# Side-chain substitutions in a nanobody directed at a CpXC domain-containing protein

## Sequences and site

The target is a CpXC domain-containing protein from Thermococcus sp. 21S7, and the sequence used here may represent a single domain of it.

Target sequence: MSSSFVECKILSIKVPVKCLKCGNTFEVDAWIADEQTTEIKDMGPEVQRIIEYDGECPKCGNHLYFEIYSWEYPPGFLEEIEIDHKEGIDFT

Starting nanobody (VHH, 114 residues): QVQLVESGGGLVQAGGSLRLSCAASGSISKYATWGWYRQAPGKQRELVAAINGDGDIAYADSVKGRFTLSRDNAKNTVYLQMNSLKPEDTAVYYCNVRSINSYWGQGTQVTVSS

Predicted complex (target, then binder):
């Protein structure tokens, strides 16, 4: 019997950002809200992820939020990012 | 904004070699992925080789052992050394740098005659 599960664990990636209120630049631990294989290609699977962050600037307390989509292909290599929504931040 | 300039393309006989260069103007994230893509007439653009922020390199199976990707961070430049070229390598080769922002070069033609 194969073990195929949604595991309850904290999956995060480092995202460099800039607070638009105070200009502080830093890395946030964004979490992976969803993940799916969109296609199997010559060099392996293409994986789409929804990556989210909701927090505060460590310098000024400004509310920071984003939701982005990323595509990884081949495994370990960023292929594309699409910004769905962001608040209080820009990416560096 | 970042601009990418490819160079090194041209006409070469089968079995020959070319070295492509892609130089970026402006600041590139150290986490960015650099890639070479190619598109032959009537075909979809395909990834040829890529290097990520950690320095890992991936190659398409069709070019493994023949092409070598390298990066010079000081010059904001990547190189694609193409050896043992075949007519099926004929395509426009595009450089791409991708992080949160994505930048593409204009493309450089590589033509391999038999």
């Amino acid at each position: 019997m194969s073990s195929s599960f949604v595991e309850c664990k904290i999956l995060s990636i480092k995202v460099p950002v800039k607070c638009l209120k105070c200009g502080n630049t830093f890395e946030v631990d964004a979490w992976i809200a969803d993940e799916q294989t969109t296609e199997i290609k010559d060099m392996g699977p293409e994986v789409q992820r929804i990556i989210e962050y909701d927090g505060e600037c460590p310098k000024c307390g400004n509310h920071l939020y984003f939701e982005i989509y990323s595509w990884e292909y081949p495994p370990g290599f960023l292929e594309e990012i699409e910004i769905d929504h962001k608040e209080g931040i820009d990416f560096t | 904004q970042v601009q990418l300039v490819e160079s090194g393309g041209g006409l070469v006989q089968a079995g020959g070699s070319l070295r492509l260069s892609c130089a970026a103007s402006g600041s590139i994230s150290k986490y960015a992925t650099w890639g070479w893509y190619r598109q032959a007439p009537g075909k979809q653009r395909e990834l040829v080789a890529a290097i990520n922020g950690d320095g890992d390199i991936a190659y398409a199976d069709s070019v493994k052992g023949r092409f070598t990707l390298s990066r010079d961070n000081a010059k904001n430049t990547v190189y694609l050394q193409m050896n043992s070229l075949k007519p099926e390598d004929t395509a426009v080769y595009y450089c791409n740098v991708r992080s949160i922002n994505s930048y593409w070069g204009q493309g450089t033609q590589v033509t391999v005659s038999s």

Both chains are numbered sequentially, without an antibody numbering scheme. The site lies mostly on target strands, which present the nonpolar or aromatic Pro16, Tyr73, Pro74, Phe77, Leu78, Ile81, Ile83 and Phe91, along with the acidic Glu27, Glu79 and Glu80. Loops contribute Asp42, Met43, Gly76 and Thr92.

In the starting binder, Thr33 of CDR1 and Ala50, Asn52 and Ala58 of CDR2 gather around target Phe77, while Tyr31 of CDR1 meets target Pro16 and Glu27. In CDR3, Arg98 lies against target Leu78 and Glu79, and Ile100 against target Ile81, Ile83 and Phe91. The framework places Leu47 on target Met43 and Pro74, and Glu46 near the like-charged target Asp42.

All structures and changes in binding described here come from computation, not measurement. Each mutant is made from, and compared with, the best design so far, termed the template.

## D56V/S99W/S102R

For this binder, D56V/S99W/S102R is predicted to help binding. In CDR2, Asp56 only grazes target Phe77, whereas Val56 packs against the ring. In CDR3, Ser99 scarcely reaches target Leu78 and Ile81, but Trp99 covers both as well as Pro16. Ser102 has no steady partner, while Arg102 rests on target Glu80 and forms a salt bridge with it.

Each substitution is chemically plausible, adding either nonpolar contact or complementary charge, but this mutant cannot apportion the gain. All three are carried forward in the new template.

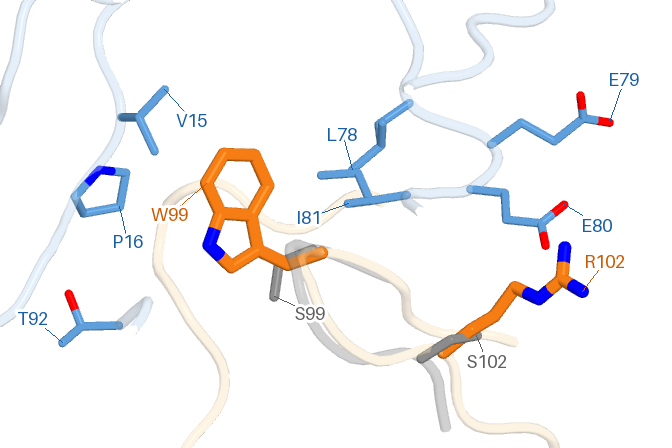
S99W and S102R near target Pro16, Leu78, Glu80 and Ile81, with old side chains in gray, new ones in orange and target residues in blue. These views use one predicted model apiece and draw its polar contacts as dashes; the text goes by what most predictions agree on, which may be fewer bonds.

## W99S

The W99S mutant shows reduced predicted binding to the target. Restoring serine in CDR3 removes the packing on target Pro16 and leaves only marginal contact with Leu78 and Ile81. This reversion isolates a contribution from Trp99, probably the burial of nonpolar surface beneath its broad indole ring. The template keeps tryptophan.

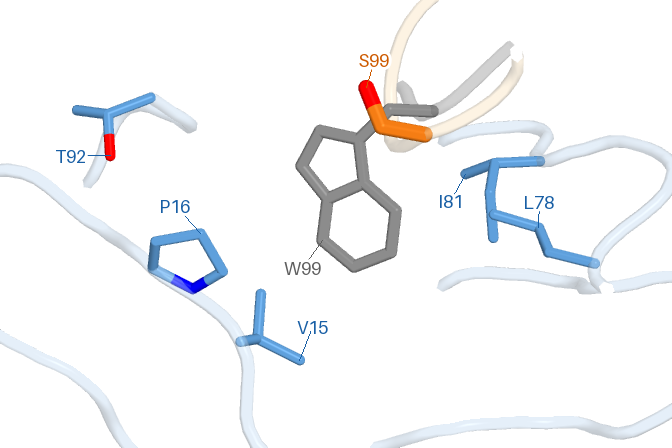
W99S beside target Pro16, Leu78 and Ile81.

## I51P

I51P is a large predicted regression from the template. Binder Ile51, in CDR2, makes only glancing contact with target Phe77, yet the proline mutant cannot be placed reliably on the target. Lost contact hardly explains this. Proline lacks an amide hydrogen and restricts the backbone, so it may disturb the neighbouring binder residues Ala50 and Asn52, which both engage that phenylalanine. Ile51 is retained.

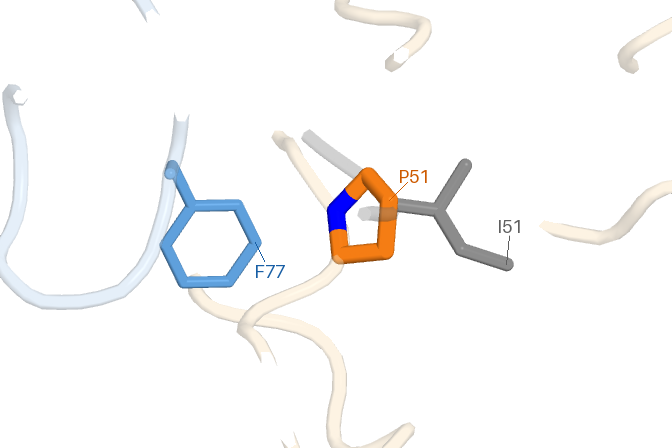
I51P near target Phe77, with the mutant laid onto the earlier design's pose.

## W99M

W99M is expected to make the nanobody bind far worse. The template's Trp99 spans target Pro16, Leu78 and Ile81, whereas methionine yields no dependable model of the complex. Hydrophobicity alone therefore seems insufficient, and the flat, rigid ring may be what suits this patch. The contacts do not explain why methionine fares worse than serine. The template is unchanged.

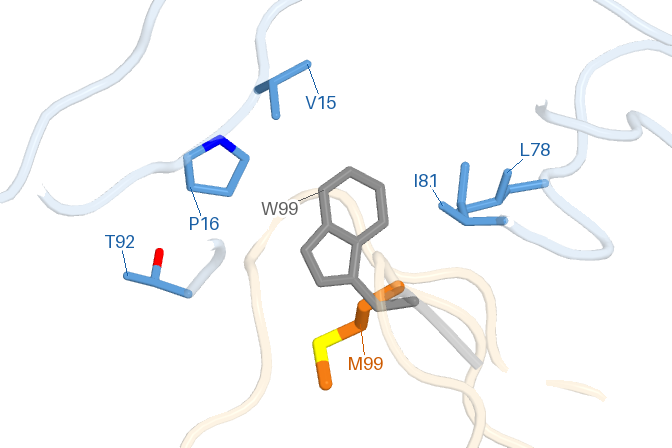
W99M with target Pro16, Leu78 and Ile81.

## S29D

S29D lowers the binder's modelled affinity for the target. This CDR1 position merely brushes target Thr92, whether it holds serine or aspartate. Elsewhere, binder Ala60 gains contact with target Met43, and binder Ile100 loses its packing on target Ile81. An added negative charge may be unwelcome near an acidic site, although the local contacts offer no clear explanation. Ser29 stays.

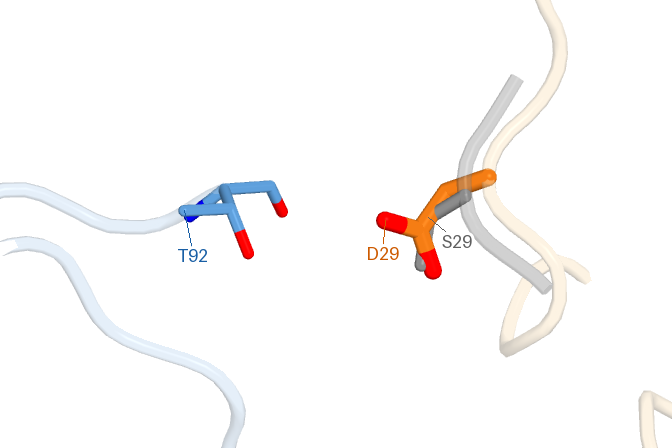
S29D beside target Thr92.

## A58R

The A58R mutant is predicted to bind about as well as the template. In CDR2, Ala58 touches only target Phe77. Arginine keeps that contact, extends to target Met43 and Pro74, and forms a hydrogen bond with the Met43 backbone. Binder Glu46 also no longer sits close to target Asp42. These apparently favourable changes bring no net gain, perhaps because ordering and partly burying a long, charged side chain has its own cost. The template keeps Ala58.

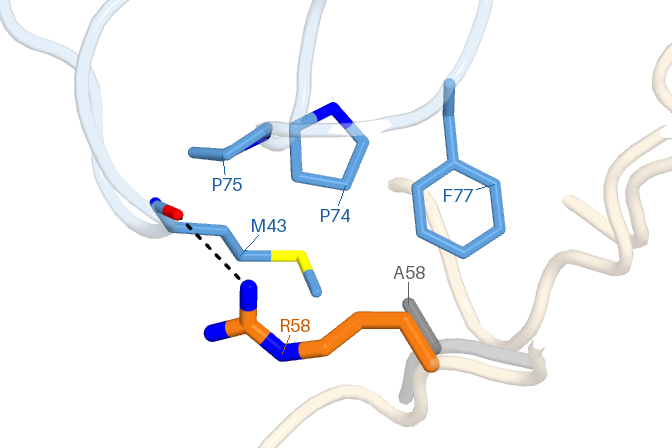
A58R among target Met43, Pro74, Pro75 and Phe77.

## A58L

For this binder, A58L is computed to hinder binding severely. Like arginine, leucine adds target Met43 and Pro74 to the Phe77 contact, and the like-charge pairing of binder Glu46 with target Asp42 disappears. Here, however, binder Thr33 loses both its packing on target Phe77 and the hydrogen bond it makes in the template to the target Leu78 backbone.

Branched leucine may crowd the region around that ring in a way that flexible arginine avoids. The substitution is not kept.

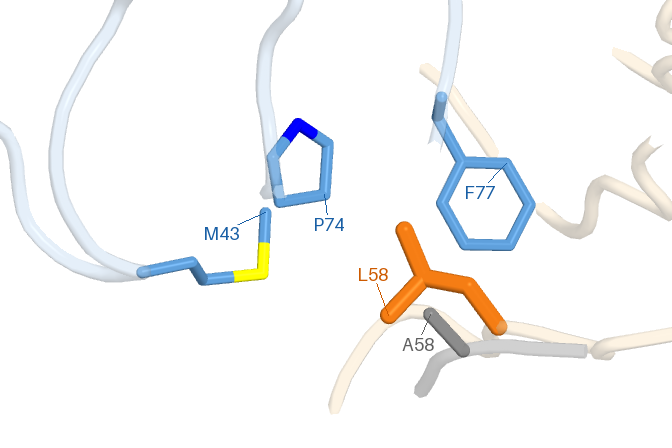
A58L among target Met43, Pro74 and Phe77.

## T33L

The T33L mutant shows greatly reduced binding in the predictions. Thr33 of CDR1 sits against target Phe77 and bonds to the backbone of target Leu78, but with leucine no credible bound arrangement emerges. A residue so close to the target's main chain probably has little room to grow. Threonine remains in the template.

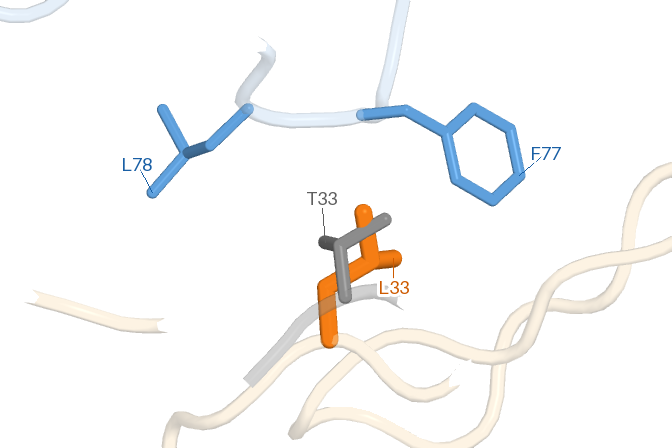
T33L beside target Phe77 and Leu78.

## W99K

W99K marks a steep fall from the template in predicted binding. Where Trp99 covers target Pro16, Leu78 and Ile81, the lysine mutant has no well-defined pose. Although the target is acidic overall, this patch is nonpolar, and a narrow, charged side chain is presumably a poor replacement for an indole. Trp99 is retained.

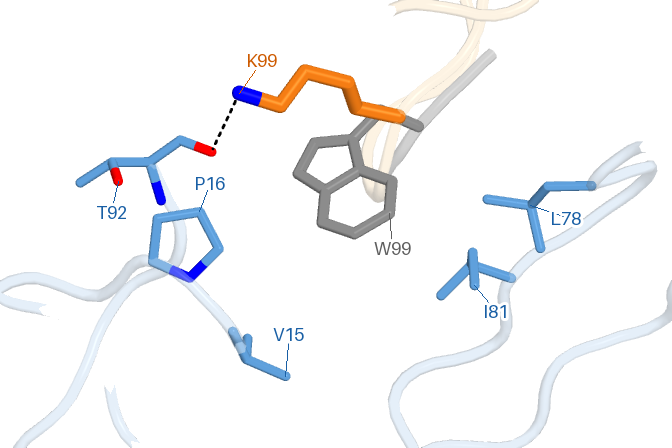
W99K with target Pro16, Leu78 and Ile81.

## T33V

T33V is expected to make the nanobody bind better. Valine is close to threonine in size and shape, with a methyl in place of the hydroxyl. It gives up the hydrogen bond to the target Leu78 backbone and packs on that residue instead, while staying against target Phe77. Binder Ile100 loses its contact with target Ile81.

Read alongside T33L, the result suggests that position 33 benefits from nonpolar character provided that it stays compact. Val33 enters the template.

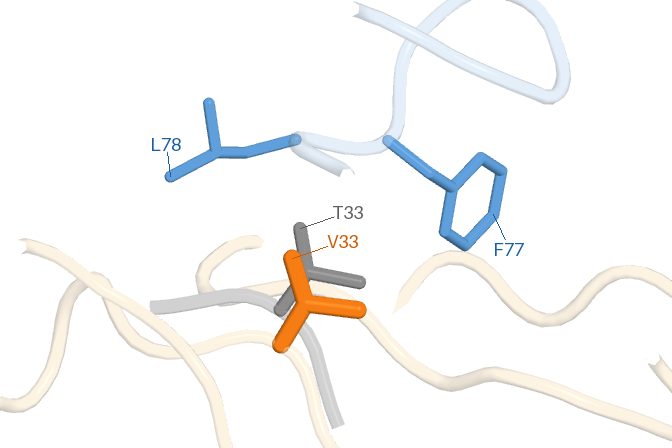
T33V beside target Phe77 and Leu78.

## R98V

R98V raises the binder's modelled affinity. In the template, Arg98 of CDR3 lies along target Leu78 and Glu79 and forms hydrogen bonds to the backbone of both. Valine preserves the packing without those bonds, and binder Leu47 loses contact with target Pro74.

The contacts alone do not account for the gain. Arginine makes no salt bridge here, so a small, β-branched residue may provide the useful packing at a lower cost in desolvation and flexibility. Val98 is carried forward.

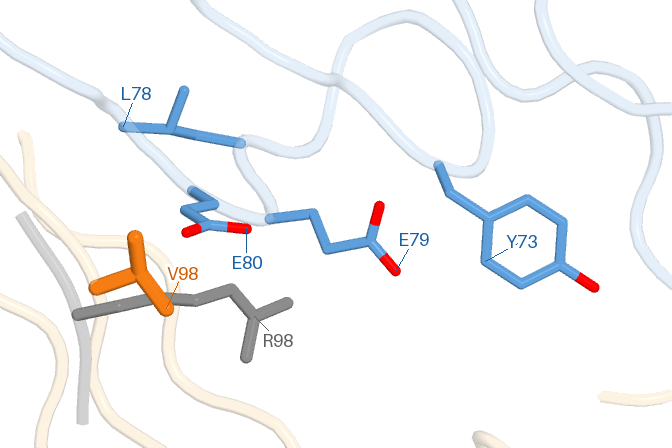
R98V with target Tyr73, Leu78, Glu79 and Glu80.

## Y31Q/V33D/V56P

The Y31Q/V33D/V56P mutant is predicted to bind worse. In CDR1, Tyr31 rests on target Pro16 and forms a hydrogen bond with target Glu27, whereas Gln31 has no lasting contact. Asp33 exchanges valine's packing on target Phe77 and Leu78 for a bond to the Leu78 backbone, and Pro56 in CDR2 hardly reaches the Phe77 ring. Binder Ile100 gains contact with target Ile83.

All three substitutions remove nonpolar packing, which probably explains the decline, but none can be singled out. The template stands.

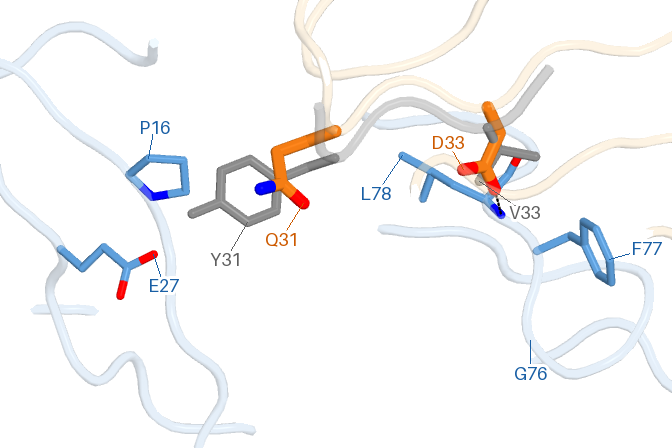
V33D and Y31Q near target Pro16, Glu27, Phe77 and Leu78.

## N52W/A58L/W99Y

For this binder, N52W/A58L/W99Y is computed to impair binding greatly. In the template, Asn52 bonds to the backbone of target Gly76 and joins Ala58 against target Phe77, while Trp99 covers target Pro16 and Leu78. The mutant cannot be positioned with confidence. A58L is already unfavourable alone in an earlier template, so the effects of a bulkier residue at 52 and a smaller ring at 99 remain unresolved. None is adopted.

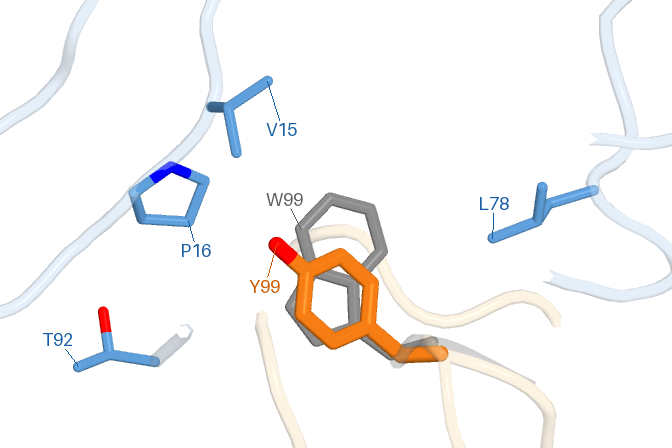
W99Y near target Pro16 and Leu78, with the mutant laid onto the earlier design's pose.

## N52I

The N52I mutant shows much weaker predicted binding. Asn52 of CDR2 supplies both a hydrogen bond to the target Gly76 backbone and packing on target Phe77. Isoleucine loses both and only skims Gly76. The small amide seems to suit this junction of loop and strand, where a branched hydrocarbon cannot satisfy the backbone's polar groups. Asn52 is kept.

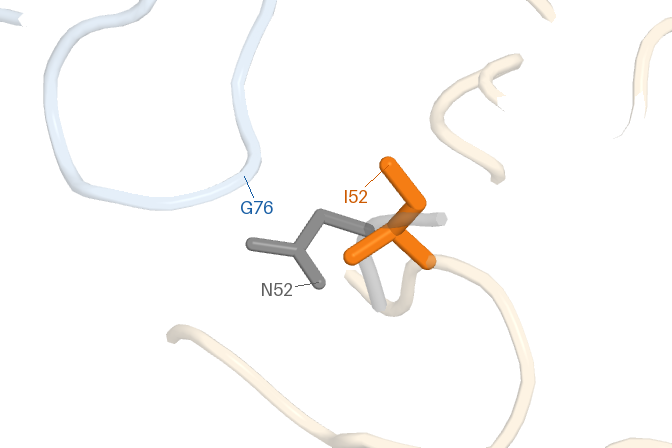
N52I beside target Gly76, with the old binder laid onto the new pose.

## V33I/A50T/Y59H

V33I/A50T/Y59H is a major predicted step back from the template. Ile33 keeps valine's contacts with target Phe77 and Leu78. In CDR2, Thr50 adds target Pro74 to alanine's contact with Phe77, and His59, like tyrosine, is only in marginal contact with target Met43. Binder Leu47 regains target Pro74, while binder Arg102 loses its packing on target Glu80.

Enlarging two residues beside the same ring may strain the fit, but the contacts do not clearly explain so large a loss or identify its source. The template is unchanged.

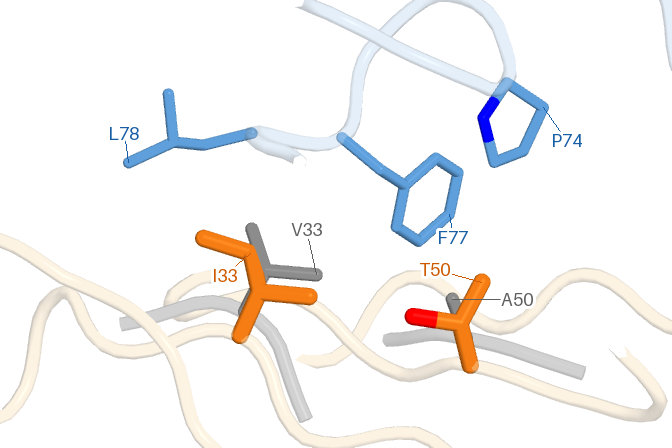
V33I and A50T with target Pro74, Phe77 and Leu78.

## V33A

V33A is expected to make little difference to binding. Alanine retains contact with target Leu78 but no longer packs on Phe77. In CDR3, Val98 gains target Glu80, and both Trp99 and Ile100 gain target Ile81, which may offset the loss. The result is consistent with a preference for small nonpolar residues at position 33. Valine stays in the template.

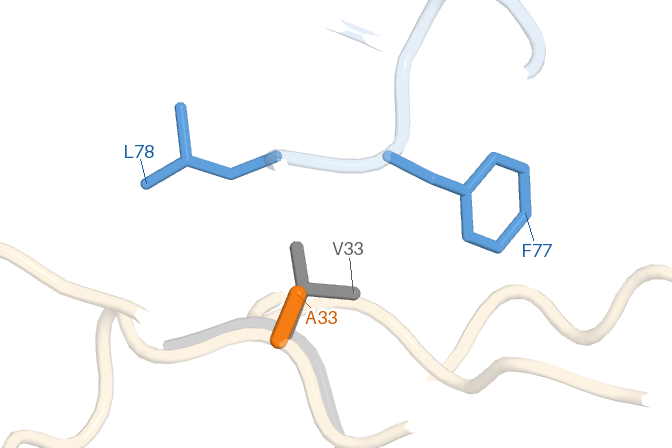
V33A beside target Phe77 and Leu78.

## I51F

I51F leaves the binder's modelled affinity about the same. Phenylalanine, like isoleucine, only grazes target Phe77. Tolerance of this larger side chain supports the inference that I51P acts through the binder's backbone conformation. Ile51 is retained.

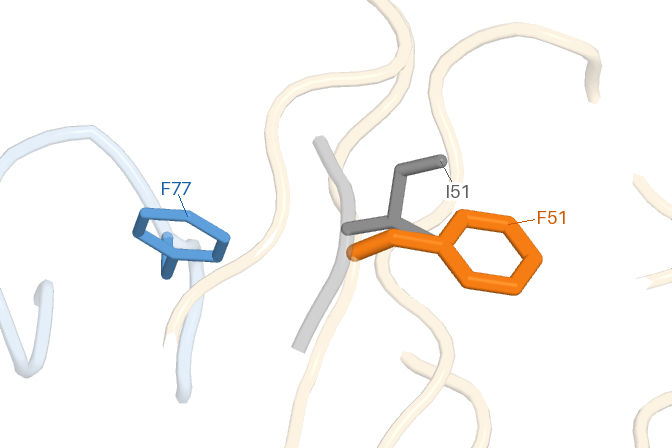
I51F near target Phe77.

## The resulting design and the target's preferences

The best design overall is D56V/S99W/S102R with the later additions T33V and R98V. It is predicted to bind far better than the starting nanobody, and its interface is modelled with confidence.

Final sequence: QVQLVESGGGLVQAGGSLRLSCAASGSISKYAVWGWYRQAPGKQRELVAAINGDGVIAYADSVKGRFTLSRDNAKNTVYLQMNSLKPEDTAVYYCNVVWINRYWGQGTQVTVSS

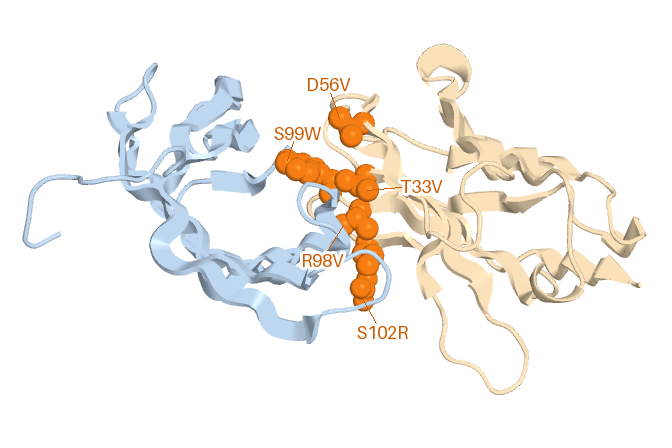
The whole final complex, with the target in pale blue, the binder in pale orange and side chains that differ from the start as orange spheres.

The predictions favour a binder that surrounds target Phe77 with compact side chains: valine or alanine at 33, together with Ala50, Val56 and Ala58, although positions 50 and 56 are never varied alone. Binder Asn52 adds a polar link to the target Gly76 backbone. In CDR3, tryptophan is preferred at 99, over target Pro16 and Leu78, and valine is preferred to arginine at 98. Binder Tyr31 and Arg102 provide plausible partners for target Glu27 and Glu80, respectively, but their individual contributions are not isolated.

The predictions disfavour leucine at binder positions 33 and 58, isoleucine at 52, proline at 51, aspartate at 29, and serine, methionine or lysine at 99. Arginine at 58 and phenylalanine at 51 are tolerated without benefit. Additional contacts do not reliably improve computed binding to this target, which appears to favour a close, uncrowded fit around Phe77 and a broad aromatic ring on the neighbouring nonpolar patch.